Target, the RNase III domain of ribonuclease 3 from Wigglesworthia glossinidia brevipalpis: FNKLQKKMGYLFHNNIILKQALTHRSFSSKNNERLEFLGDSILNYIISDALYNNFTNIPEGKLSQMRSYLVRGNTLAEIAREFCLGDYLILGIGEVKTGGKNRDSILSNAMEAIIGGIFLDSN

Starting design, an 85-residue minibinder: SFTAALKRKQKVENARPMTKAQKYILNKSINAGIRRAGREFLRTGDPDVEEEIFELFLLKAGLNDGTVEDAQREAEAFMAEVRAQ

Backbone model:
């Protein structure tokens, strides 16, 4: 986990949170889905705050469109691939066999779960 | 009241600084969004998508203490690379 944390620029105080963020529902009932829920809200807030403060003269519809580009699953999956996140995912055997470590939805959900995990661990 | 809600929104924003990891992820998200918009422009040629690319570079510059001139220069360089594909 140390290589991943260095790439992200965050060192977890509680590594159990990071392990849970990397755990897909195919592997365990104690998985990343609740962390993803939290992380989705936090990421949208951070992006909306940045857009609001940097674009004072554009309409809400345009702000929403820009936010959608930044928080799209494909965008998050691209970030996950830059971290080599697939190598750290904890997947059930069926997901491993079907190439789950490279699936956009699994990668993007894990990225949101990590964001949620950082929020909990850094408070 | 409306004023109280507005103050709570501003207070939450001011009371919680962005961590290094959150800032890093935000910058990565912007860069990935720019690349995705570049692929969409290559596929469609839509001038609205090109405008969105320029706006994303402006956002990036604003977050990293860059200038409008920096954003324009980077956006023009990026669009030149996209068009060369």
């Amino acid at each position: 986990f140390n290589k991943l944390q260095k790439k992200m620029g965050y060192l977890f105080h509680n590594n159990i949170i990071l392990k849970q963020a990397l755990t897909h529902r195919s592997f365990s009932s104690k998985n990343n889905e609740r962390l993803e829920f939290l992380g989705d809200s936090i990421l949208n807030y951070i992006i909306s705050d940045a857009l609001y403060n940097n674009f004072t003269n554009i309409p809400e519809g345009k702000l929403s469109q820009m936010r959608s580009y930044l928080v799209r699953g494909n965008t998050l999956a691209e970030i996950a691939r830059e971290f080599c996140l697939g190598d750290y995912l904890i997947l059930g055997i069926g997901e491993v066999k079907t190439g789950g470590k490279n699936r956009d939805s699994i990668l993007s959900n894990a990225m949101e779960a990590i964001i949620g995990g950082i929020f909990l661990d850094s408070n | 009241s409306f004023t109280a809600a507005l103050k709570r929104k501003q207070k939450v924003e001011n009371a919680r600084p962005m961590t290094k990891a959150q800032k890093y992820i935000l910058n990565k998200s912007i860069n990935a969004g720019i690349r995705r918009a570049g692929r969409e422009f290559l596929r469609t040629g839509d001038p609205d998508v090109e405008e969105e690319i320029f706006e994303l570079f402006l956002l990036k510059a604003g977050l990293n203490d860059g200038t409008v001139e920096d954003a324009q220069r980077e956006a023009e360089a990026f669009m030149a690379e996209v068009r060369a594909q």

The site was a largely helical surface of the target, where nonpolar residues such as Ile46, Phe55, Leu70, Ile79 and Ile115 lay alongside charged Lys62, Arg72, Glu78 and Glu82. The binder engaged it mainly through helices 2 and 3. All structures and binding effects described here, however plausible, were computed rather than measured. Each variant was compared with its parent, the best design up to that point.

## Variant 1: E55D

Binder Glu55, in helix 3, lay against target Phe55 and Met66 and formed a salt bridge with Lys62. The E55D variant was predicted to bind about as well as the parent and was not kept. The shorter aspartate lost target Phe55 but retained the other partners, which may have been sufficient.

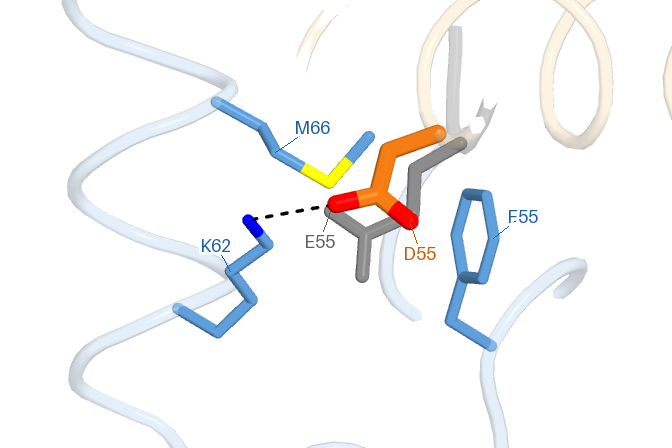
E55D is shown with target Phe55, Lys62 and Met66, with the old side chain gray, the new one orange and target residues blue. In every panel, a dashed line is a polar contact in that particular model; the description keeps to bonds found in a majority of the models.

## Variant 2: E13N and I25Y

Binder Glu13, in a loop, had no stable contact, while Ile25 in helix 2 touched target Ile115. Predicted affinity was flat, and the parent was retained. Tyr25 additionally reached target Leu43, Leu76 and Met111, but the salt bridge from binder Glu52 to target Lys62 disappeared. This nonpolar patch apparently accepted a ring without rewarding it.

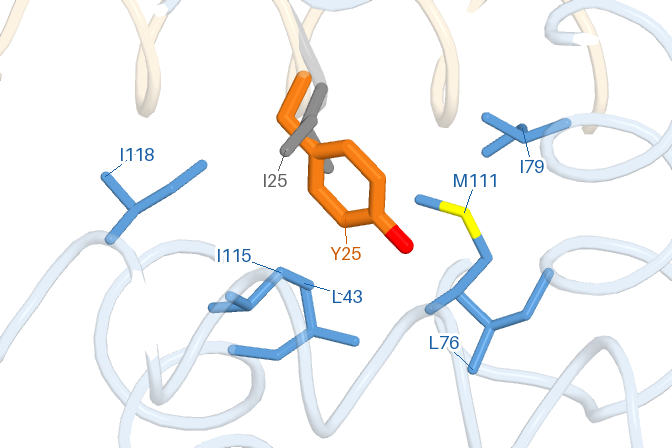
I25Y is shown with target Leu43, Leu76, Met111 and Ile115.

## Variant 3: R16V and L59N

Binder loop residue Arg16 touched target Phe119, and binder Leu59 in helix 3 sat among target Ala50, Leu51, Asn54 and Phe55. The changes seemed to hurt predicted binding and were dropped. The complex could not be modelled reliably. Placing a polar amide in a mostly nonpolar patch was a plausible cause, although R16V could have contributed.

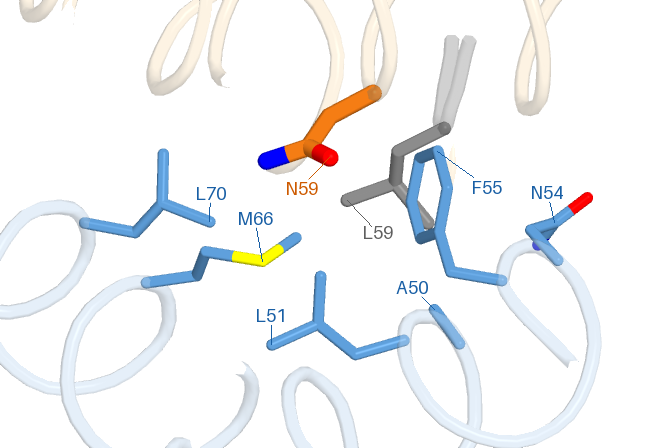
L59N is shown with target Ala50, Leu51, Asn54 and Phe55.

## Variant 4: I30V and E40L

In binder helix 2, Ile30 grazed target Leu70, and Glu40 hydrogen-bonded to target Tyr69. Affinity was expected to stay level with that of the parent, which was retained. Val30 settled against target Leu70, while Leu40 only brushed Tyr69, suggesting that the lost hydrogen bond had mattered little.

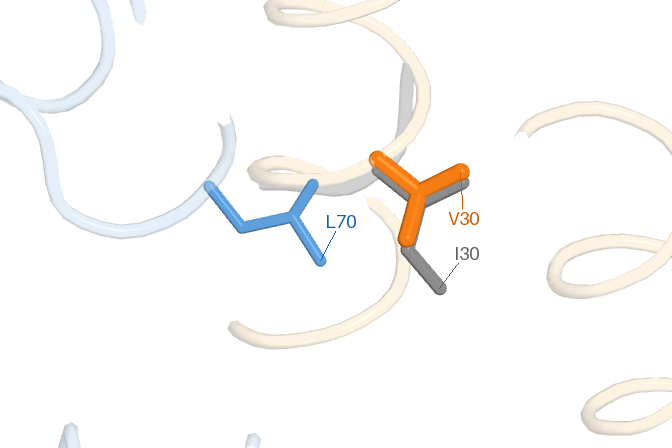
I30V is shown with target Leu70.

## Variant 5: R36F and L59H

Binder Arg36, in helix 2, lay against target Asn74 and the like-charged Arg72, while binder Leu59 occupied the patch around target Ala50 and Phe55. This variant was predicted to bind worse and was set aside. No dependable model of its contacts emerged. Histidine may have been too polar to replace the leucine, but its effect could not be separated from that of R36F.

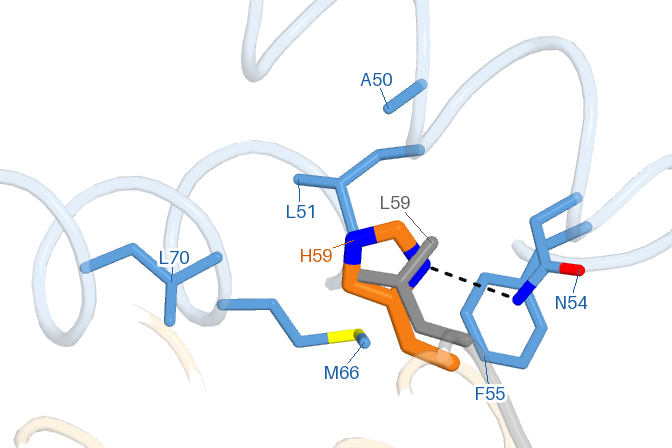
L59H is shown with target Ala50, Leu51, Asn54 and Phe55.

## Variant 6: R36M and E52F

Binder Arg36 held its positive charge near target Arg72. Binder Glu52, in helix 3, formed a salt bridge with target Lys62 and a hydrogen bond with Gln65. Predicted affinity was sharply up, and this variant became the parent.

Met36 lay along target Asn74, Thr75 and Glu78, and binder Phe52 rested on target Met66 and Tyr69. Methionine probably relieved charge repulsion, while the ring may have buried enough nonpolar surface to outweigh the polar bonds it replaced. Neither change was tested alone.

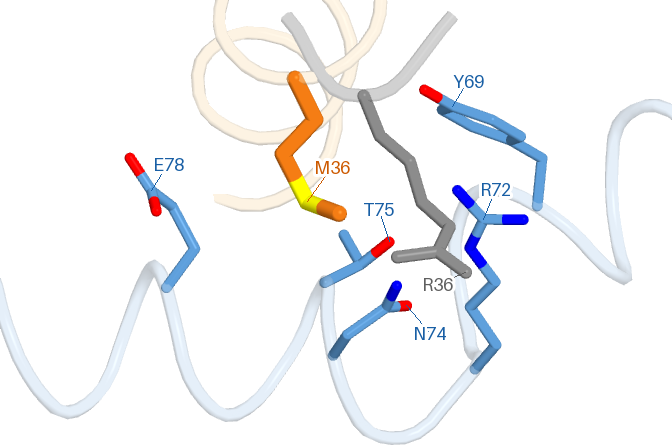
R36M is shown with target Arg72, Asn74, Thr75 and Glu78.

## Variant 7: L59E

In the new parent, binder Leu59 contacted target Ala50, Asn54 and Phe55. L59E appeared to harm predicted binding severely and was rejected. Glu59 stayed against target Asn54 and Phe55 and hydrogen-bonded to the former, but lost Ala50. That bond probably could not repay the cost of stripping water from a carboxylate, consistent with the earlier variants carrying polar residues here.

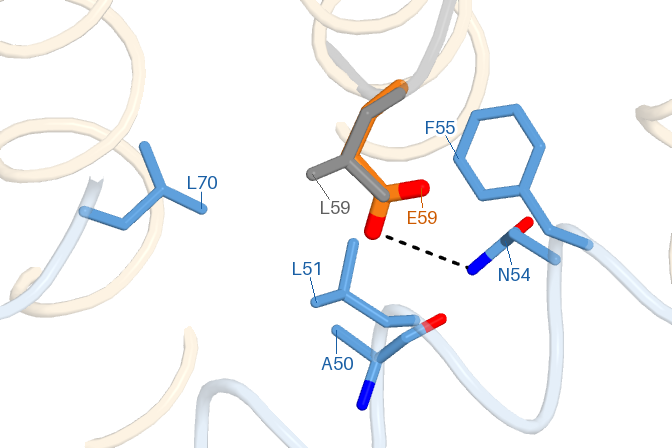
L59E is shown with target Ala50, Asn54 and Phe55.

## Variant 8: K28L

Binder Lys28, in helix 2, ran across target Ile79 and Phe83 and formed a salt bridge with Glu82. Computed affinity rose far above the parent's, and K28L was carried forward. Leu28 gave up the salt bridge but kept both nonpolar partners, and nearby binder Tyr24 gained contact with target Tyr10 and Ile118. Leucine likely covered this hydrophobic surface without the penalty of partly burying a charge.

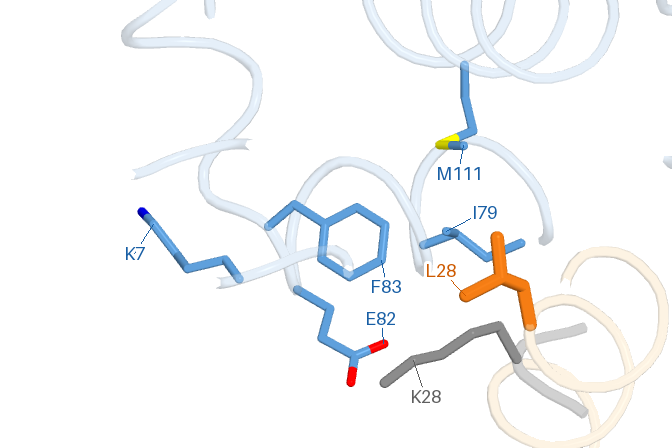
K28L is shown with target Ile79, Glu82 and Phe83.

## Variant 9: A37L and E40K

In binder helix 2, the backbone of Ala37 hydrogen-bonded to target Tyr69, which binder Glu40 now scarcely reached. The variant was predicted to bind much like the parent and was not adopted. Leu37 leaned on the tyrosine, and Lys40 found no lasting partner. The added packing may have been too exposed to matter.

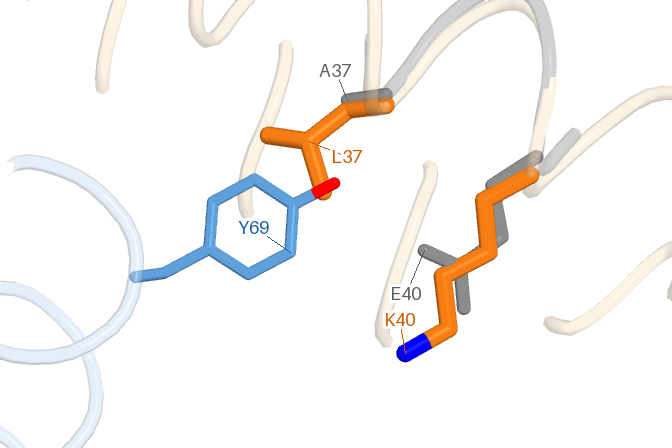
A37L and E40K are shown with target Tyr69.

## Variant 10: L6Q and L28N

Binder Leu6, in helix 1, made no persistent contact, whereas Leu28 covered target Ile79 and Phe83. Predicted affinity was down, so the parent stood. Gln6 remained unengaged and Asn28 touched the same residues as leucine, but binder Tyr24 lost target Tyr10 and Ile118. L28N was the likelier cause, since an amide, like lysine, is a poor match for a hydrophobic surface.

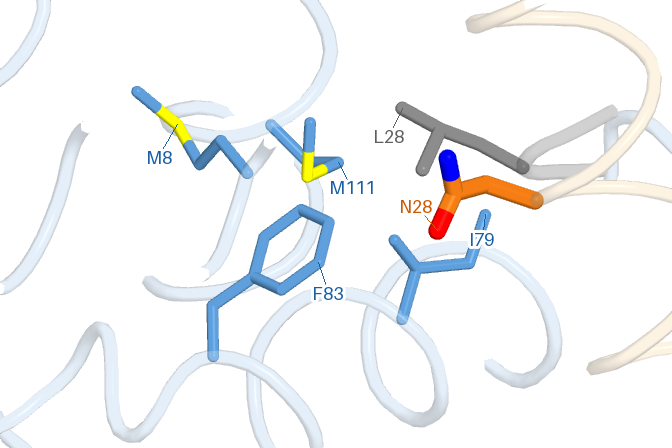
L28N is shown with target Ile79 and Phe83.

## Variant 11: L6R and E40K

Binder Leu6 had no regular partner, and Glu40 only skimmed target Tyr69. The changes seemed not to matter for predicted binding and were not kept. Neither Arg6 nor Lys40 engaged the target consistently, which probably explained why the added positive charge had so little effect.

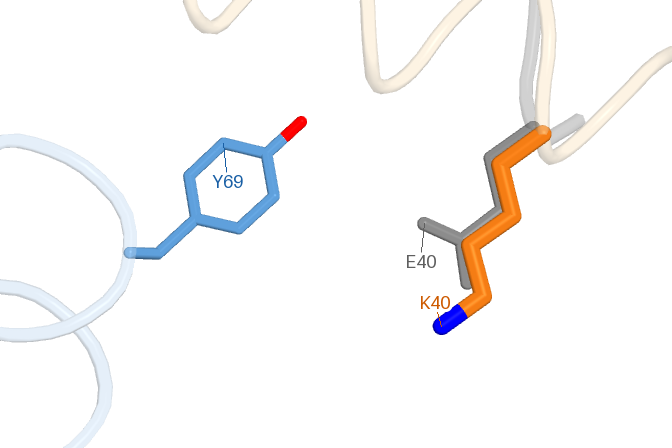
E40K is shown with target Tyr69.

## Variant 12: K7Y and Y24W

Binder Lys7, in helix 1, lacked stable contacts. Binder Tyr24, in helix 2, nestled against target Met8, Tyr10 and Ile118 and hydrogen-bonded to the Met8 backbone. Modelled affinity sank below that of the parent, which was retained.

Tyr7 found no partner. Trp24 kept the hydrogen bond but exchanged target Tyr10 for Phe83, and binder Ile25 lost target Ile46. The larger ring may have disturbed the local fit.

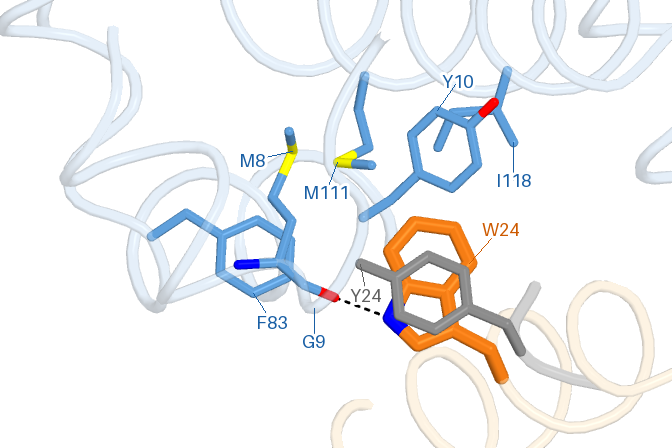
Y24W is shown with target Met8, Tyr10, Phe83 and Ile118.

## Variant 13: R16N and I30L

In this parent, binder Arg16 hydrogen-bonded to target Tyr45, and binder Ile30 lightly touched target Leu70. The variant was predicted to bind about equally well and was not pursued. Asn16 lost the hydrogen bond, while Leu30 met target Leu70 more fully. The effects were presumably either small or offsetting.

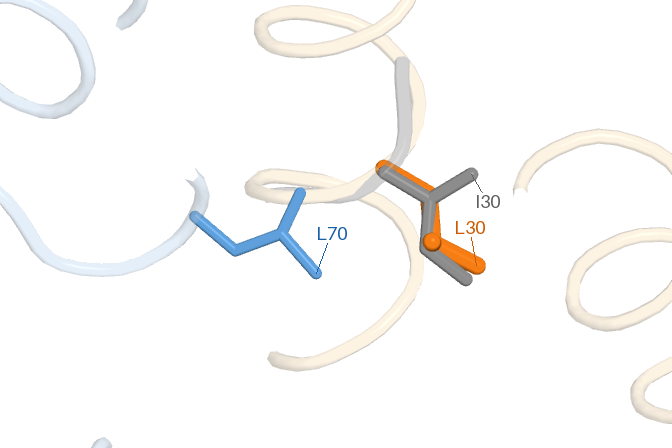
I30L is shown with target Leu70.

## Variant 14: R16I and M36W

Binder Arg16 hydrogen-bonded to target Tyr45, and binder Met36 lay among target Tyr69, Asn74, Thr75 and Glu78. Predicted affinity was steeply down, and both changes were discarded. Ile16 had no lasting contact, Trp36 retained only target Tyr69, and binder Ala37 lost its backbone hydrogen bond to that residue. Because loss of Arg16 had been tolerated in variant 13, the likelier cause was a rigid indole that could not follow the surface as methionine did.

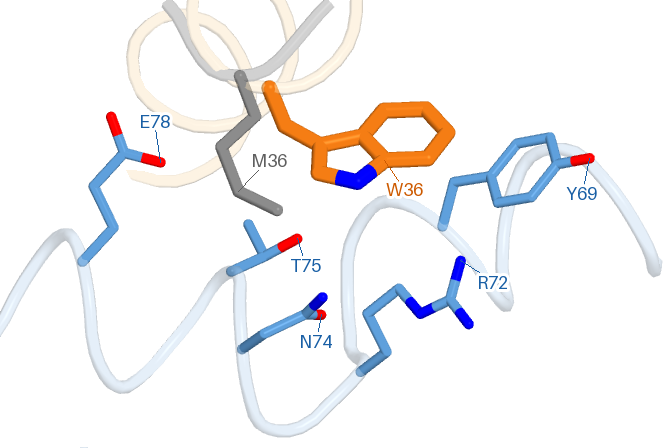
M36W is shown with target Tyr69, Asn74, Thr75 and Glu78.

## Variant 15: R39H and E55L

Binder Arg39, in helix 2, formed a salt bridge with target Glu78. Binder Glu55 formed another with target Lys62 and touched Phe55 and Met66. The pair appeared neutral for predicted binding and was not kept. Both bridges disappeared, with His39 left unpartnered and Leu55 resting on target Phe55, Ile58 and Met66. Nonpolar packing may have compensated, or the bridges may have been worth little.

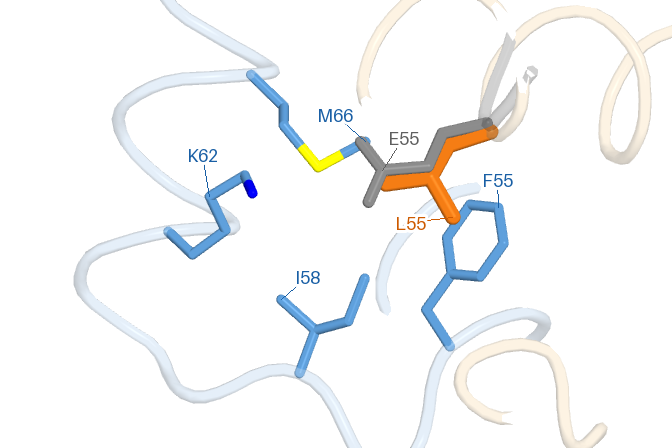
E55L is shown with target Phe55, Ile58, Lys62 and Met66.

## Variant 16: Y24N and F52Y

Binder Tyr24 contacted target Met8, Tyr10 and Ile118, and binder Phe52 contacted target Met66 and Tyr69. Computed affinity fell far below the parent's, and the variant was rejected. Asn24 preserved the hydrogen bond to the target Met8 backbone but none of the ring's packing, while binder Tyr52 lost target Tyr69. Binder Ser29 also lost its hydrogen bond to target Leu70. Reduced aromatic packing at either changed position could have been responsible.

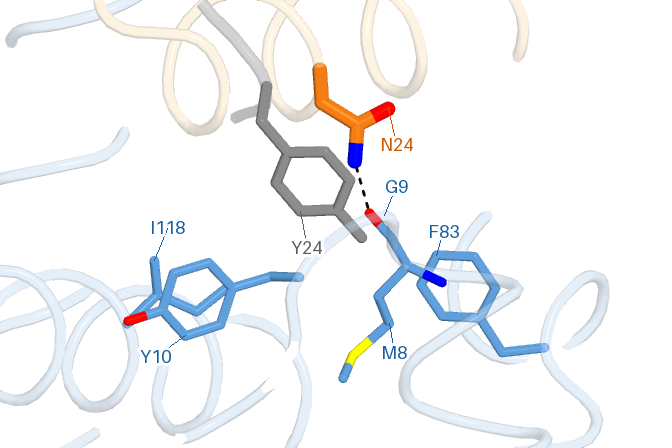
Y24N is shown with target Met8, Tyr10 and Ile118.

## Variant 17: S29L and L58Y

Binder Ser29, in helix 2, hydrogen-bonded to the backbone of target Leu70, and binder Leu58, in helix 3, touched target Phe55. The variant was predicted to bind less well and was dropped. Leu29 reached target Leu43, Ile47 and Ile79, but binder Tyr58 hardly met target Phe55, and binder Tyr24 lost target Tyr10 and Ile118. Leucine could not replace the hydroxyl's bond and may have displaced the helix, although L58Y could also have contributed.

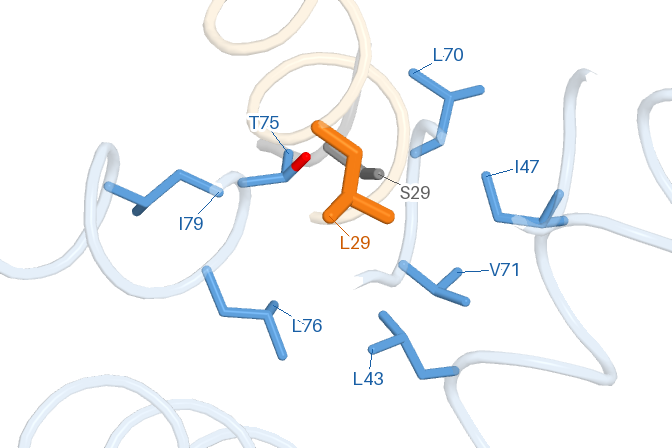
S29L is shown with target Leu43, Ile47, Leu70 and Ile79.

## Variant 18: K9Y and L26A

Binder Lys9, in a loop, had no stable partner, while Leu26 in helix 2 lay against target Ile46 and Ala50. The changes seemed to help predicted binding, and both were carried forward.

Tyr9 rested on target Asn54 and Phe55, whereas Ala26 only grazed target Ile46 and Ile47. Binder Gln10 gained a hydrogen bond to target Asn57, and binder Val12 and Met18 met target Thr56 and Ile46, respectively. The tyrosine may have anchored the loop, and the alanine may have made room for it, but their contributions were not separated.

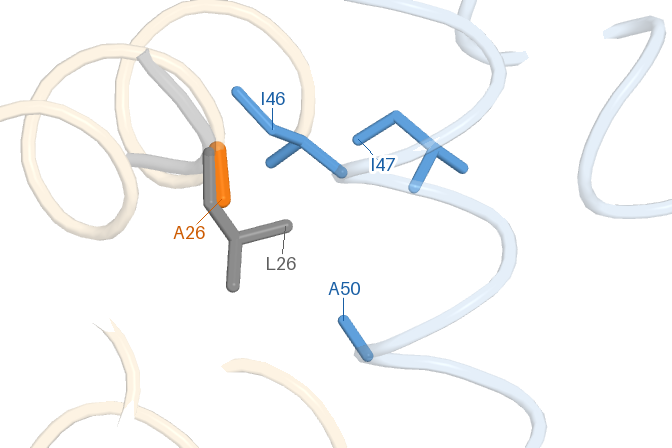
L26A is shown with target Ile46, Ile47 and Ala50.

## Variant 19: Q22E and R43K

In binder helix 2, Gln22 touched target Ile46, and Arg43 made no sustained contact. Predicted affinity was essentially unchanged, and the parent was retained. Glu22 kept the same contact and Lys43 remained free. Glutamate probably fitted as the similarly shaped glutamine had, with its charge accessible to water.

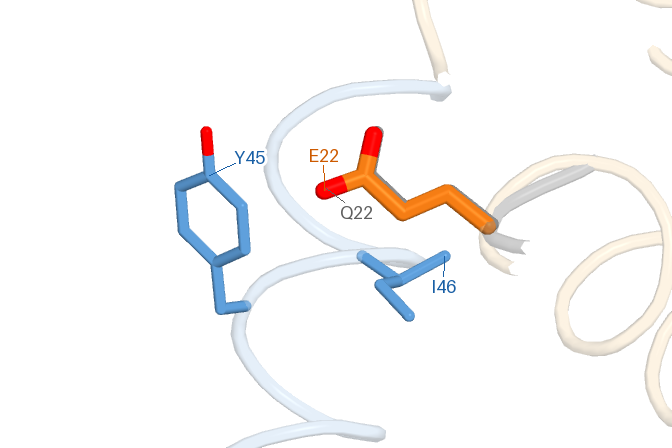
Q22E is shown with target Tyr45 and Ile46.

## Final design and site preferences

The best design was variant 18, which carried K9Y, L26A, K28L, R36M and E52F and was predicted to bind far better than the starting design.

Final sequence: SFTAALKRYQKVENARPMTKAQKYIANLSINAGIRMAGREFLRTGDPDVEEFIFELFLLKAGLNDGTVEDAQREAEAFMAEVRAQ

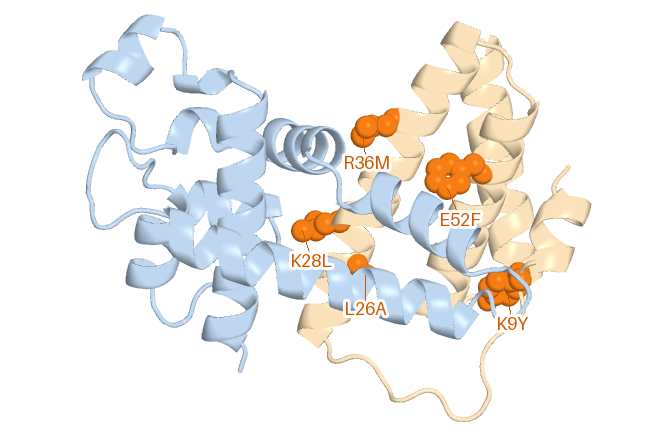
The final complex is shown with the target pale blue, the binder pale orange and side chains that differ from the start as orange spheres.

The predictions favored nonpolar side chains sized to fit the target surface. The clearest evidence, from single changes, supported binder Leu28 against target Ile79 and Phe83, and binder Leu59 against target Ala50 and Phe55. Paired changes suggested a flexible, uncharged methionine at binder position 36, phenylalanine at 52, tyrosine at 24 and a small hydrogen-bonding serine at 29. Tyrosine at 9 together with alanine at 26 was also favored, and came with a more closely engaged loop.

Binder positions 25, 30, 37, 39, 40 and 55 tolerated the replacements tried without predicted gain, and several salt bridges appeared dispensable. The predictions argued against polar or charged residues at binder positions 28 and 59 and, less directly, against positive charge beside target Arg72, tryptophan at binder positions 24 or 36, loss of the ring at 24, and a bulky residue at 29.